# A nanobody against an AraC/XylS-type helix-turn-helix protein

The starting design is a nanobody that sits against a largely helical surface of its target, a bacterial HTH araC/xylS-type domain-containing protein. All structures and binding outcomes here are computed by a model, not measured.

Target sequence: MNPVQKALWFVEGHLQNDLSLESIAAACHVSPYHLTRAFAATMGLSLMRYVRARRLSEAAQRLAAGADDILTIALDYQYGSHEAFTRAFRERFERTPEQVRAQGYLAELSLKD

Starting nanobody: QVQLQESGGGLVQPGGSLRLSCAASGSIASANMVGWYRQAPGKQREPVAISFLIVGEMYAEPVKGRFTISRDNAQNKVYLQMNSLKPEDTAVYYCWLPGLDLYTQSWGQGTQVTVSS

The predicted pose of the binder on its target:
């Protein structure tokens, strides 16, 4: 079985769990070194960048749907604090978690040129 | 922004079959990923089947051999054929299409599947 397929599936089912290169590699029965190389060669981006992107996307969806507690979302996706989550979120979406929640949808979450 | 609309859910007896359909408002031909998730009452939404453009299709263990994801790029539709349905398959099923940058994504509103005698 392709280790990149295993890693993608494992990540998609465990976004709210502790995910590290080591834990993903162990779940895929390959070394961290092999997984890192195979994932980047196949997907064109690093495994942990994929994880971060997917977590932020899921967090944005929950916020747009009206989630109450931003700290709970941050902890669910393994950020150590509200501040760390807000920084990562804002860097990517150019909006704060509070702004996305208030807007109530993801339209116009543009990274404009 | 692509909008997604699911259909084909309903009430079915154990052992029965359903085919879910997801209509996309735009092209899905170049989408790297498209998939189906489900959410049972009181549980978190979980992946059921994902079609990866480059690496093929993946399925959750409980549905392997029973469910088949497919695309119709000409009609911009994604399907989930569900055979040999079991009560534990009862959930709202959502169609999913992530954007090219992985940070934007589209979800349908969901279609209820209930498997009960």
């Amino acid at each position: 079985m392709n280790p990149v397929q295993k890693a993608l599936w494992f990540v998609e089912g465990h976004l709210q769990n502790d995910l590290s290169l080591e834990s993903i590699a162990a779940a895929c029965h390959v070394s961290p070194y092999h997984l890192t190389r195979a994932f980047a060669a196949t997907m064109g981006l690093s495994l942990m960048r994929y994880v971060r992107a997917r977590r932020l996307s899921e967090a944005a969806q929950r916020l747009a749907a009206g989630a109450d507690d931003i700290l709970t979302i941050a902890l669910d996706y393994q950020y150590g604090s509200h501040e760390a989550f807000t920084r990562a979120f804002r860097e990517r979406f150019e909006r704060t978690p509070e702004q996305v929640r208030a807007q109530g949808y993801l339209a116009e979450l543009s990274l404009k040129d | 922004q692509v909008q997604l609309q699911e259909s084909g859910g309903g009430l079915v007896q154990p052992g029965g079959s359903l085919r879910l359909s997801c209509a996309a408002s735009g092209s899905i031909a170049s989408a790297n990923m498209v998939g189906w998730y489900r959410q049972a009452p009181g549980k978190q939404r979980e992946p059921v089947a994902i079609s990866f453009l480059i690496v093929g299709e993946m399925y959750a263990e409980p549905v392997k051999g029973r469910f088949t994801i497919s695309r119709d790029n000409a009609q911009n539709k994604v399907y989930l054929q569900m055979n040999s349905l079991k009560p534990e398959d009862t959930a709202v099923y959502y169609c999913w299409l992530p954007g090219l940058d992985l940070y934007t994504q589209s979800w349908g509103q969901g279609t209820q599947v209930t498997v009960s005698s």

Numbering is sequential along each chain and follows no antibody scheme. The binder's CDR2 loop covers target Gln5, Leu8, Trp9 and Glu12, while CDR3 lies along the helix bearing target Tyr50, Ala53, Arg54 and Ser57. In the binder's framework, Tyr37 hydrogen-bonds to target Glu12, and Arg45 forms a salt bridge with target Glu58.

## 1. Pro98Leu + Asp101Gln

With Pro98Leu + Asp101Gln in CDR3, the candidate is a far better predicted binder than the start. Neither original residue has a steady contact. Now Leu98 rests against target Arg54, and Gln101 grazes target Arg92 and Leu111. The pose shifts, bringing binder Met33 and Trp96 against target Glu12, which loses its hydrogen bond to binder Tyr37. Leucine may suit the aliphatic stretch of the arginine, and removing proline may free the loop, but the two mutations share the credit. Both are carried forward.

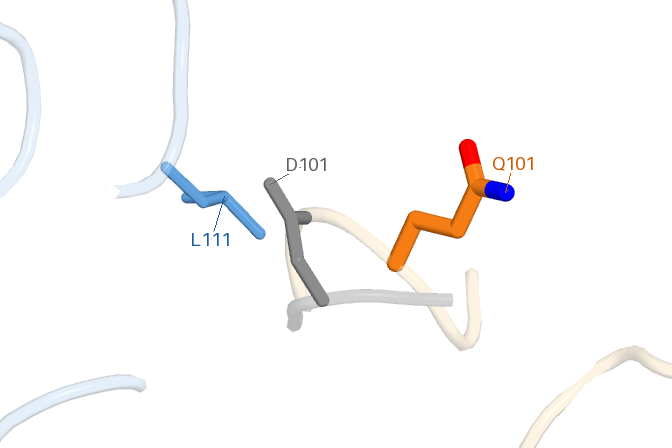
Asp101Gln near target Leu111, with the old side chain gray, the new one orange and the target blue. Throughout, dashed lines are the polar contacts of just the one model drawn; the discussion ignores those that don't recur across predictions.

## 2. Phe52Ile + Tyr103His

Phe52Ile + Tyr103His scores far below the best design so far. Before the change, CDR2's Phe52 lies against target Gln5 and Leu8, while CDR3's Tyr103 fits against target Tyr50, Ala53 and Arg54 and makes a backbone hydrogen bond to that arginine. Smaller residues might fill these sites less well, but the candidate has no reliable pose from which to judge.

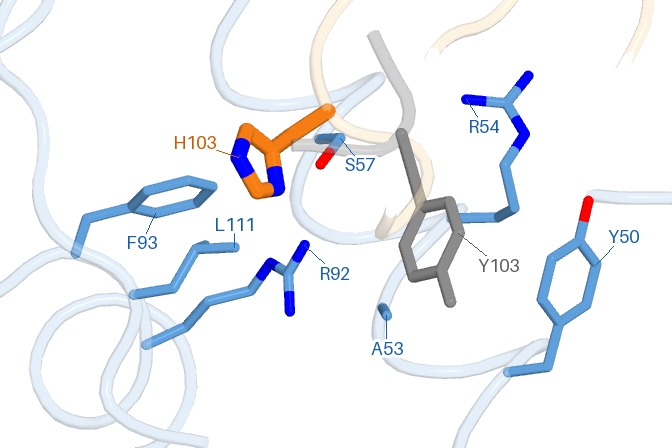
Tyr103His, laid onto the earlier design's pose, among target residues including Tyr50, Ala53 and Arg54.

## 3. Gly56Thr + Thr104Asp

Gly56Thr + Thr104Asp gives a far poorer predicted binder. In CDR2, Thr56 hydrogen-bonds to target Gln5, which glycine only brushes. In CDR3, Asp104 gives up threonine's packing against target Gln61. The binder moves, and its Leu102 loses contacts with target Ser57 and Leu111. These losses may outweigh the added hydrogen bonds.

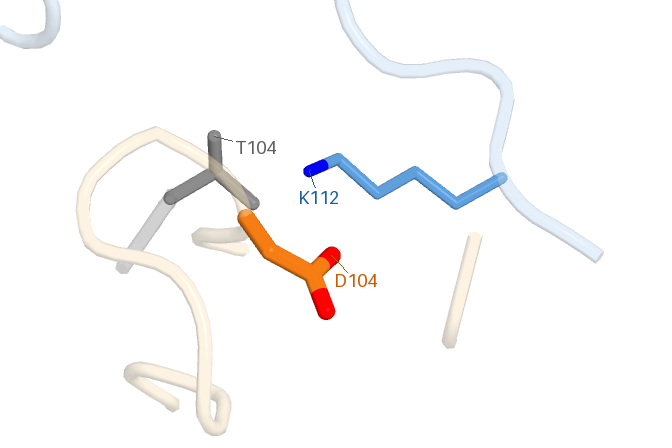
Thr104Asp near target Lys112, with the old binder laid onto the new pose.

## 4. Trp96Phe + Tyr103His

The CDR3 pair Trp96Phe + Tyr103His scores below the best design so far. In a shifted pose, binder position 96 trades target Glu12 for Arg54 and Ser57. His103 leaves the tyrosine's site and only skims target Leu111 and Asp113. The framework gains polar contacts, including the starting salt bridge, but these apparently do not compensate.

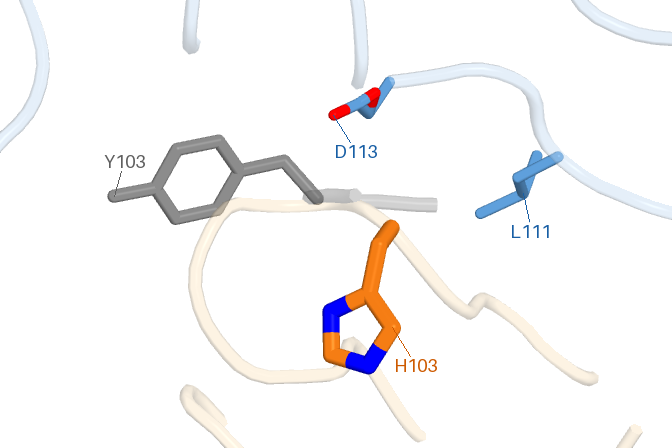
Tyr103His near target Leu111 and Asp113, with the old binder laid onto the new pose.

## 5. Glu57Val + Gln105Tyr

A far poorer predicted binder results from Glu57Val + Gln105Tyr. CDR2 position 57 has only marginal contact with target Gln5 either way. In CDR3, Gln105 hydrogen-bonds to target Glu58 and, through its backbone, to target Gln61, whereas tyrosine makes only glancing contacts. The pose changes, and binder Tyr103 comes away from target Tyr50 and Ala53. The new ring may be too bulky for this polar site.

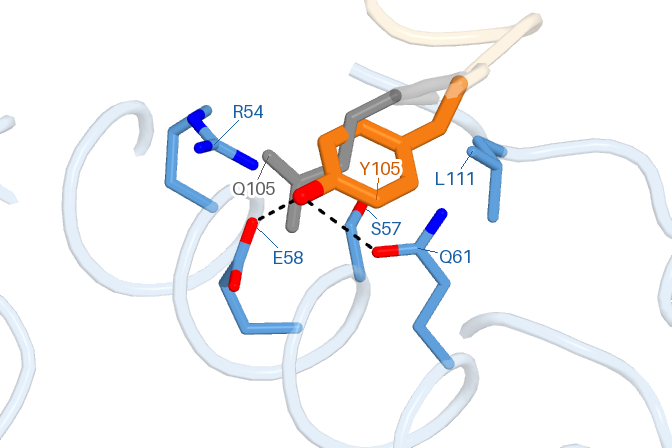
Gln105Tyr near target Arg54, Glu58 and Gln61, with the old binder laid onto the new pose.

## 6. Gln101Arg + Thr104Ser

Gln101Arg + Thr104Ser, both in CDR3, scores below the best design so far. Arg101 lies more fully against target Leu111 than glutamine does, and Ser104 keeps the contact with target Gln61. The contacts do not explain the decline, although losing threonine's branch could loosen the loop.

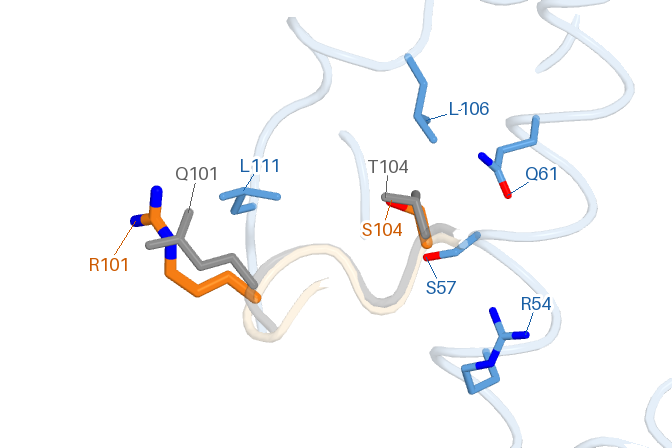
Thr104Ser and Gln101Arg with target residues including Gln61 and Leu111.

## 7. Tyr59Glu + Tyr103His

The candidate bearing Tyr59Glu + Tyr103His is a poorer predicted binder. CDR2 position 59 stays at the fringe of target Trp9. His103 hydrogen-bonds to the backbone of target Leu109 and leans on target Leu111, abandoning the tyrosine's contacts. Being smaller and more polar, histidine probably suits the patch around target Ala53 less well.

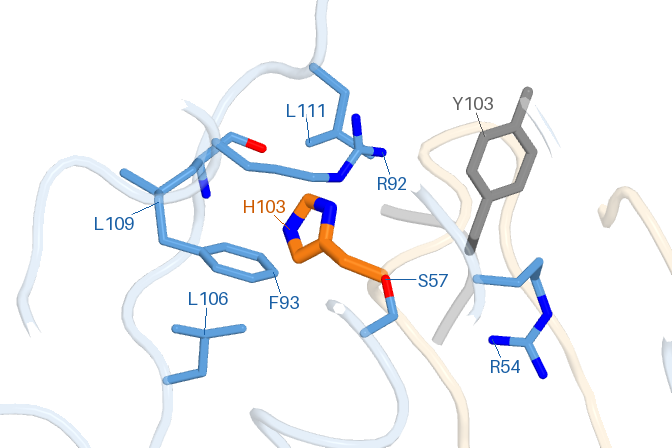
Tyr103His with target residues including Arg54, Leu109 and Leu111.

## 8. Phe52Ser + Leu100Arg

Phe52Ser + Leu100Arg scores above the best design so far, and both mutations are kept. Ser52 gives up phenylalanine's contacts with target Gln5 and Leu8, while binder Val55 comes to rest on that leucine. CDR3 position 100 has no steady partner before or after. Binder Trp96 loses its contact with target Glu12, and binder Gln105 its hydrogen bond to target Glu58, so the contacts offer no clear reason for the gain.

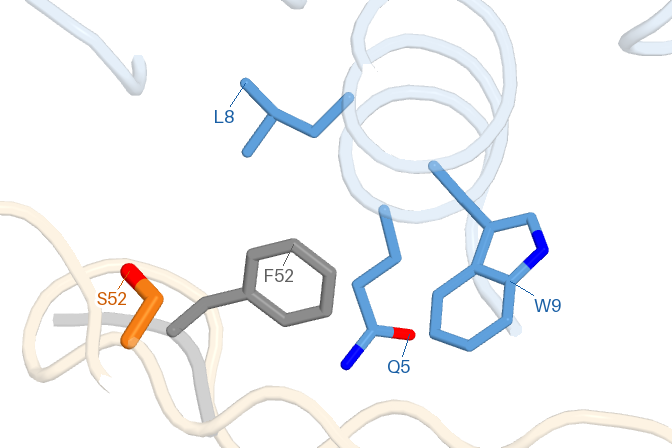
Phe52Ser beside target Gln5, Leu8 and Trp9.

## 9. Gly56Pro + Tyr59Gln

With Gly56Pro + Tyr59Gln in CDR2, the candidate scores far below the best design so far. Both new residues hardly reach the target, but binder Val55 loses its backbone hydrogen bond to target Gln5. Binder Gln105 regains its bond to target Glu58 without rescuing the result. Together with candidate 3, this suggests that position 56 needs a backbone shape that glycine adopts more readily than threonine or proline.

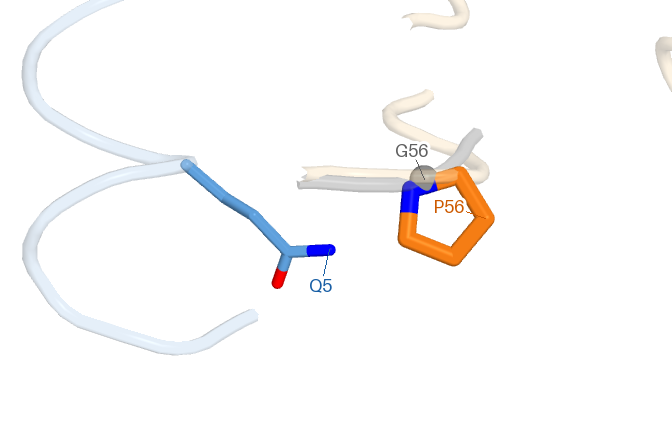
Gly56Pro beside target Gln5.

## 10. Ile50Leu + Tyr59Lys

Ile50Leu + Tyr59Lys scores about level with the best design so far and is not adopted. In CDR2, Leu50 covers target Trp9 as isoleucine does, so either aliphatic side chain seems to suit the indole ring. Lys59 stays peripheral, just reaching target Met1 and Trp9.

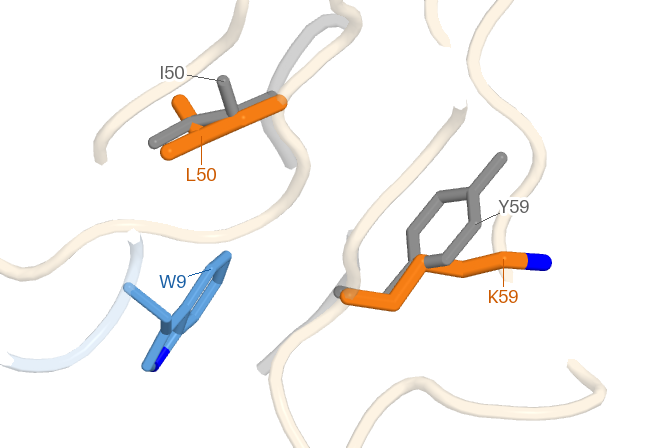
Ile50Leu and Tyr59Lys beside target Trp9.

## 11. Glu57Gly + Tyr103Arg

Glu57Gly + Tyr103Arg makes a poorer predicted binder. Binder position 57 still only brushes target Gln5. Arg103 exchanges the tyrosine's packing for a hydrogen bond to the backbone of target Arg92, which brings two positive charges close together. Repulsion and lost packing may both count against it, and binder Thr104 and Gln105 also lose contacts with target Gln61.

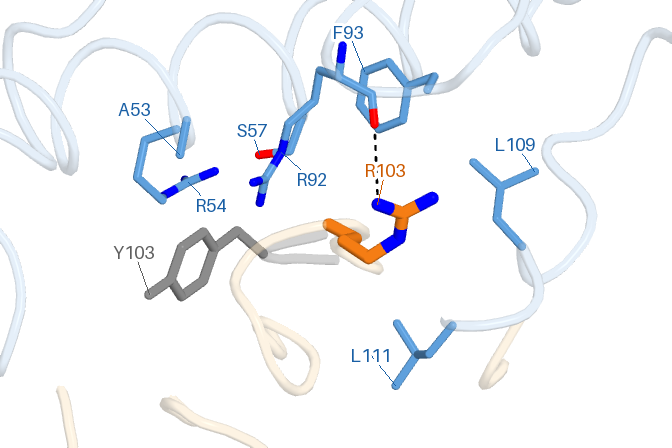
Tyr103Arg with target residues including Ala53, Arg54 and Arg92.

## 12. Asn32Leu + Tyr59Ile

Asn32Leu + Tyr59Ile makes a better predicted binder, which becomes the best design so far. In CDR1, Asn32 has no steady partner, whereas leucine settles against target Met43 and Tyr50. Ile59 remains at the edge of target Trp9. Target Gln5 gains a hydrogen bond to the backbone of binder Glu57 and loses its packing with binder Val55. The new hydrophobic contact is a plausible source of the gain, although Leu32 is not tested alone.

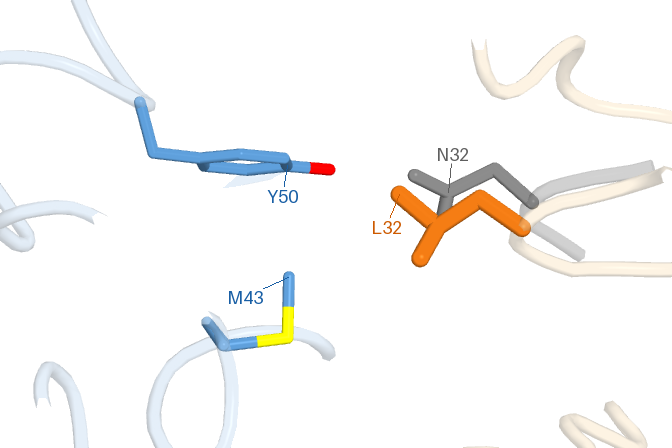
Asn32Leu beside target Met43 and Tyr50.

## 13. Ile59Met + Tyr103Ser

The pair Ile59Met + Tyr103Ser scores far below the best design so far. Met59 is as peripheral as isoleucine. Ser103 loses the tyrosine's contacts and merely grazes target Ser57, Arg92 and Phe93. The pose shifts, gaining framework contacts while shedding others in all three CDRs. Serine is probably too small to anchor the loop.

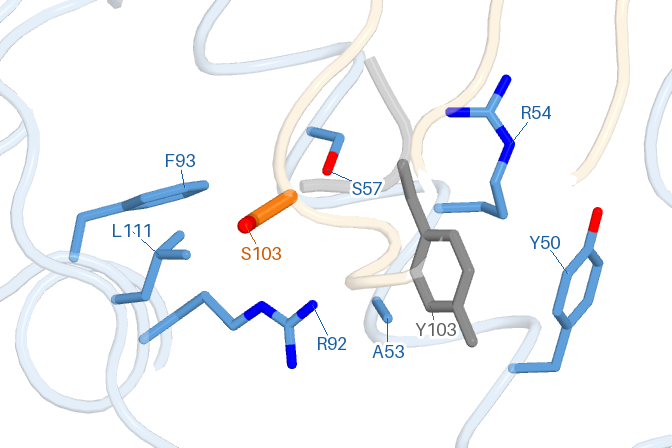
Tyr103Ser with target residues including Tyr50, Ala53, Arg54 and Arg92.

## 14. Ile54Val + Glu57Met

Ile54Val + Glu57Met in CDR2 leaves predicted binding essentially unchanged and is not kept. Valine meets target Thr42 as isoleucine does. Met57 preserves the hydrogen bond to target Gln5, which uses the binder's backbone and so need not depend on the side chain.

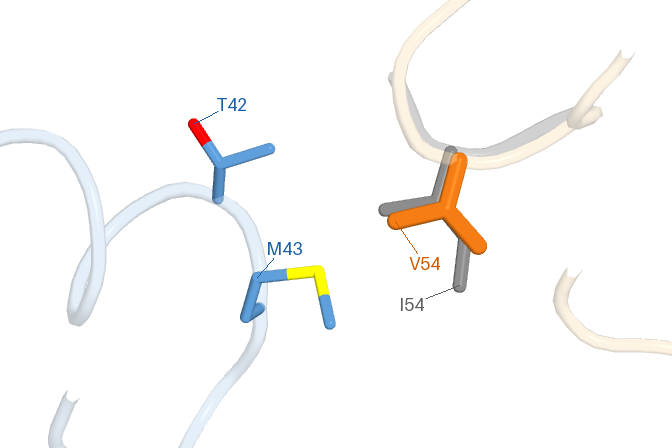
Ile54Val beside target Thr42 and Met43.

## 15. Ile59Val + Gln101Arg

With Ile59Val + Gln101Arg, the candidate scores on a par with the best design so far, which stands. Val59 still skims target Trp9, and Arg101, like glutamine, makes only light contact around target Leu111. Tolerance of arginine here casts suspicion on Thr104Ser in candidate 6, though the backgrounds differ.

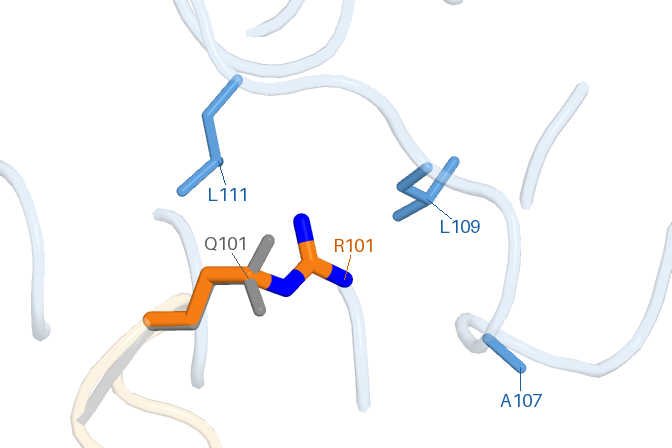
Gln101Arg near target Ala107, Leu109 and Leu111.

## 16. Ile59Phe + Tyr103Phe

Ile59Phe + Tyr103Phe is a comparable predicted binder and is not carried forward. Phe59 stays on the margin. Phe103 retains the tyrosine's packing and backbone hydrogen bond, and also reaches target Leu45. Set against histidine, arginine and serine, this suggests that the six-membered ring matters and the hydroxyl is dispensable.

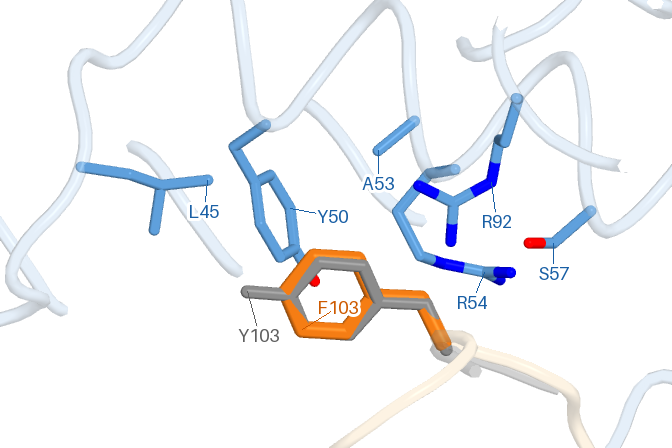
Tyr103Phe with target residues including Leu45, Tyr50, Ala53 and Arg54.

## The final design

The best design overall is candidate 12, carrying Asn32Leu + Phe52Ser + Tyr59Ile + Pro98Leu + Leu100Arg + Asp101Gln. It is a far better predicted binder than the start, and its interface is modelled with confidence.

Final nanobody: QVQLQESGGGLVQPGGSLRLSCAASGSIASALMVGWYRQAPGKQREPVAISSLIVGEMIAEPVKGRFTISRDNAQNKVYLQMNSLKPEDTAVYYCWLLGRQLYTQSWGQGTQVTVSS

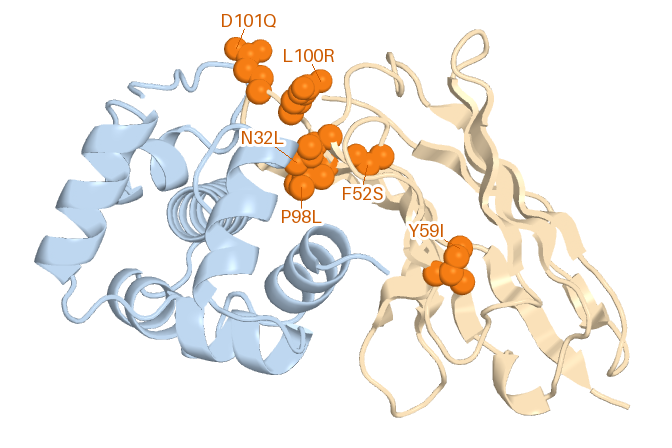
The final complex, with the target pale blue, the binder pale orange and side chains that differ from the start as orange spheres.

## What this target wants from a binder

Because the mutations come in pairs, preferences at single positions are inferences. The predictions favor tyrosine or phenylalanine at binder position 103, seated against target Tyr50, Ala53 and Arg54. They also favor nearby hydrophobic contacts, with binder Leu98 on target Arg54 and binder Leu32 on target Met43 and Tyr50. Binder Leu102 adds backbone hydrogen bonds to target Ser57 and Arg92, while binder Thr104 and Gln105 hold target Gln61.

At the other patch, the favored designs surround target Trp9 with nonpolar binder residues: Pro47, Met58, Ala60 and isoleucine or leucine at 50. They keep Gly56 and the CDR2 backbone hydrogen bonds to target Gln5, with isoleucine or valine at binder position 54 against target Thr42. Binder positions 57, 59 and 101 appear to allow some variety, and 52 needs no ring.

The predictions disfavor histidine, serine or arginine at binder position 103, threonine or proline at 56, aspartate or serine at 104, and tyrosine at 105. Extra hydrogen bonds or a framework salt bridge do not appear to repay the loss of CDR3's fit along the helix.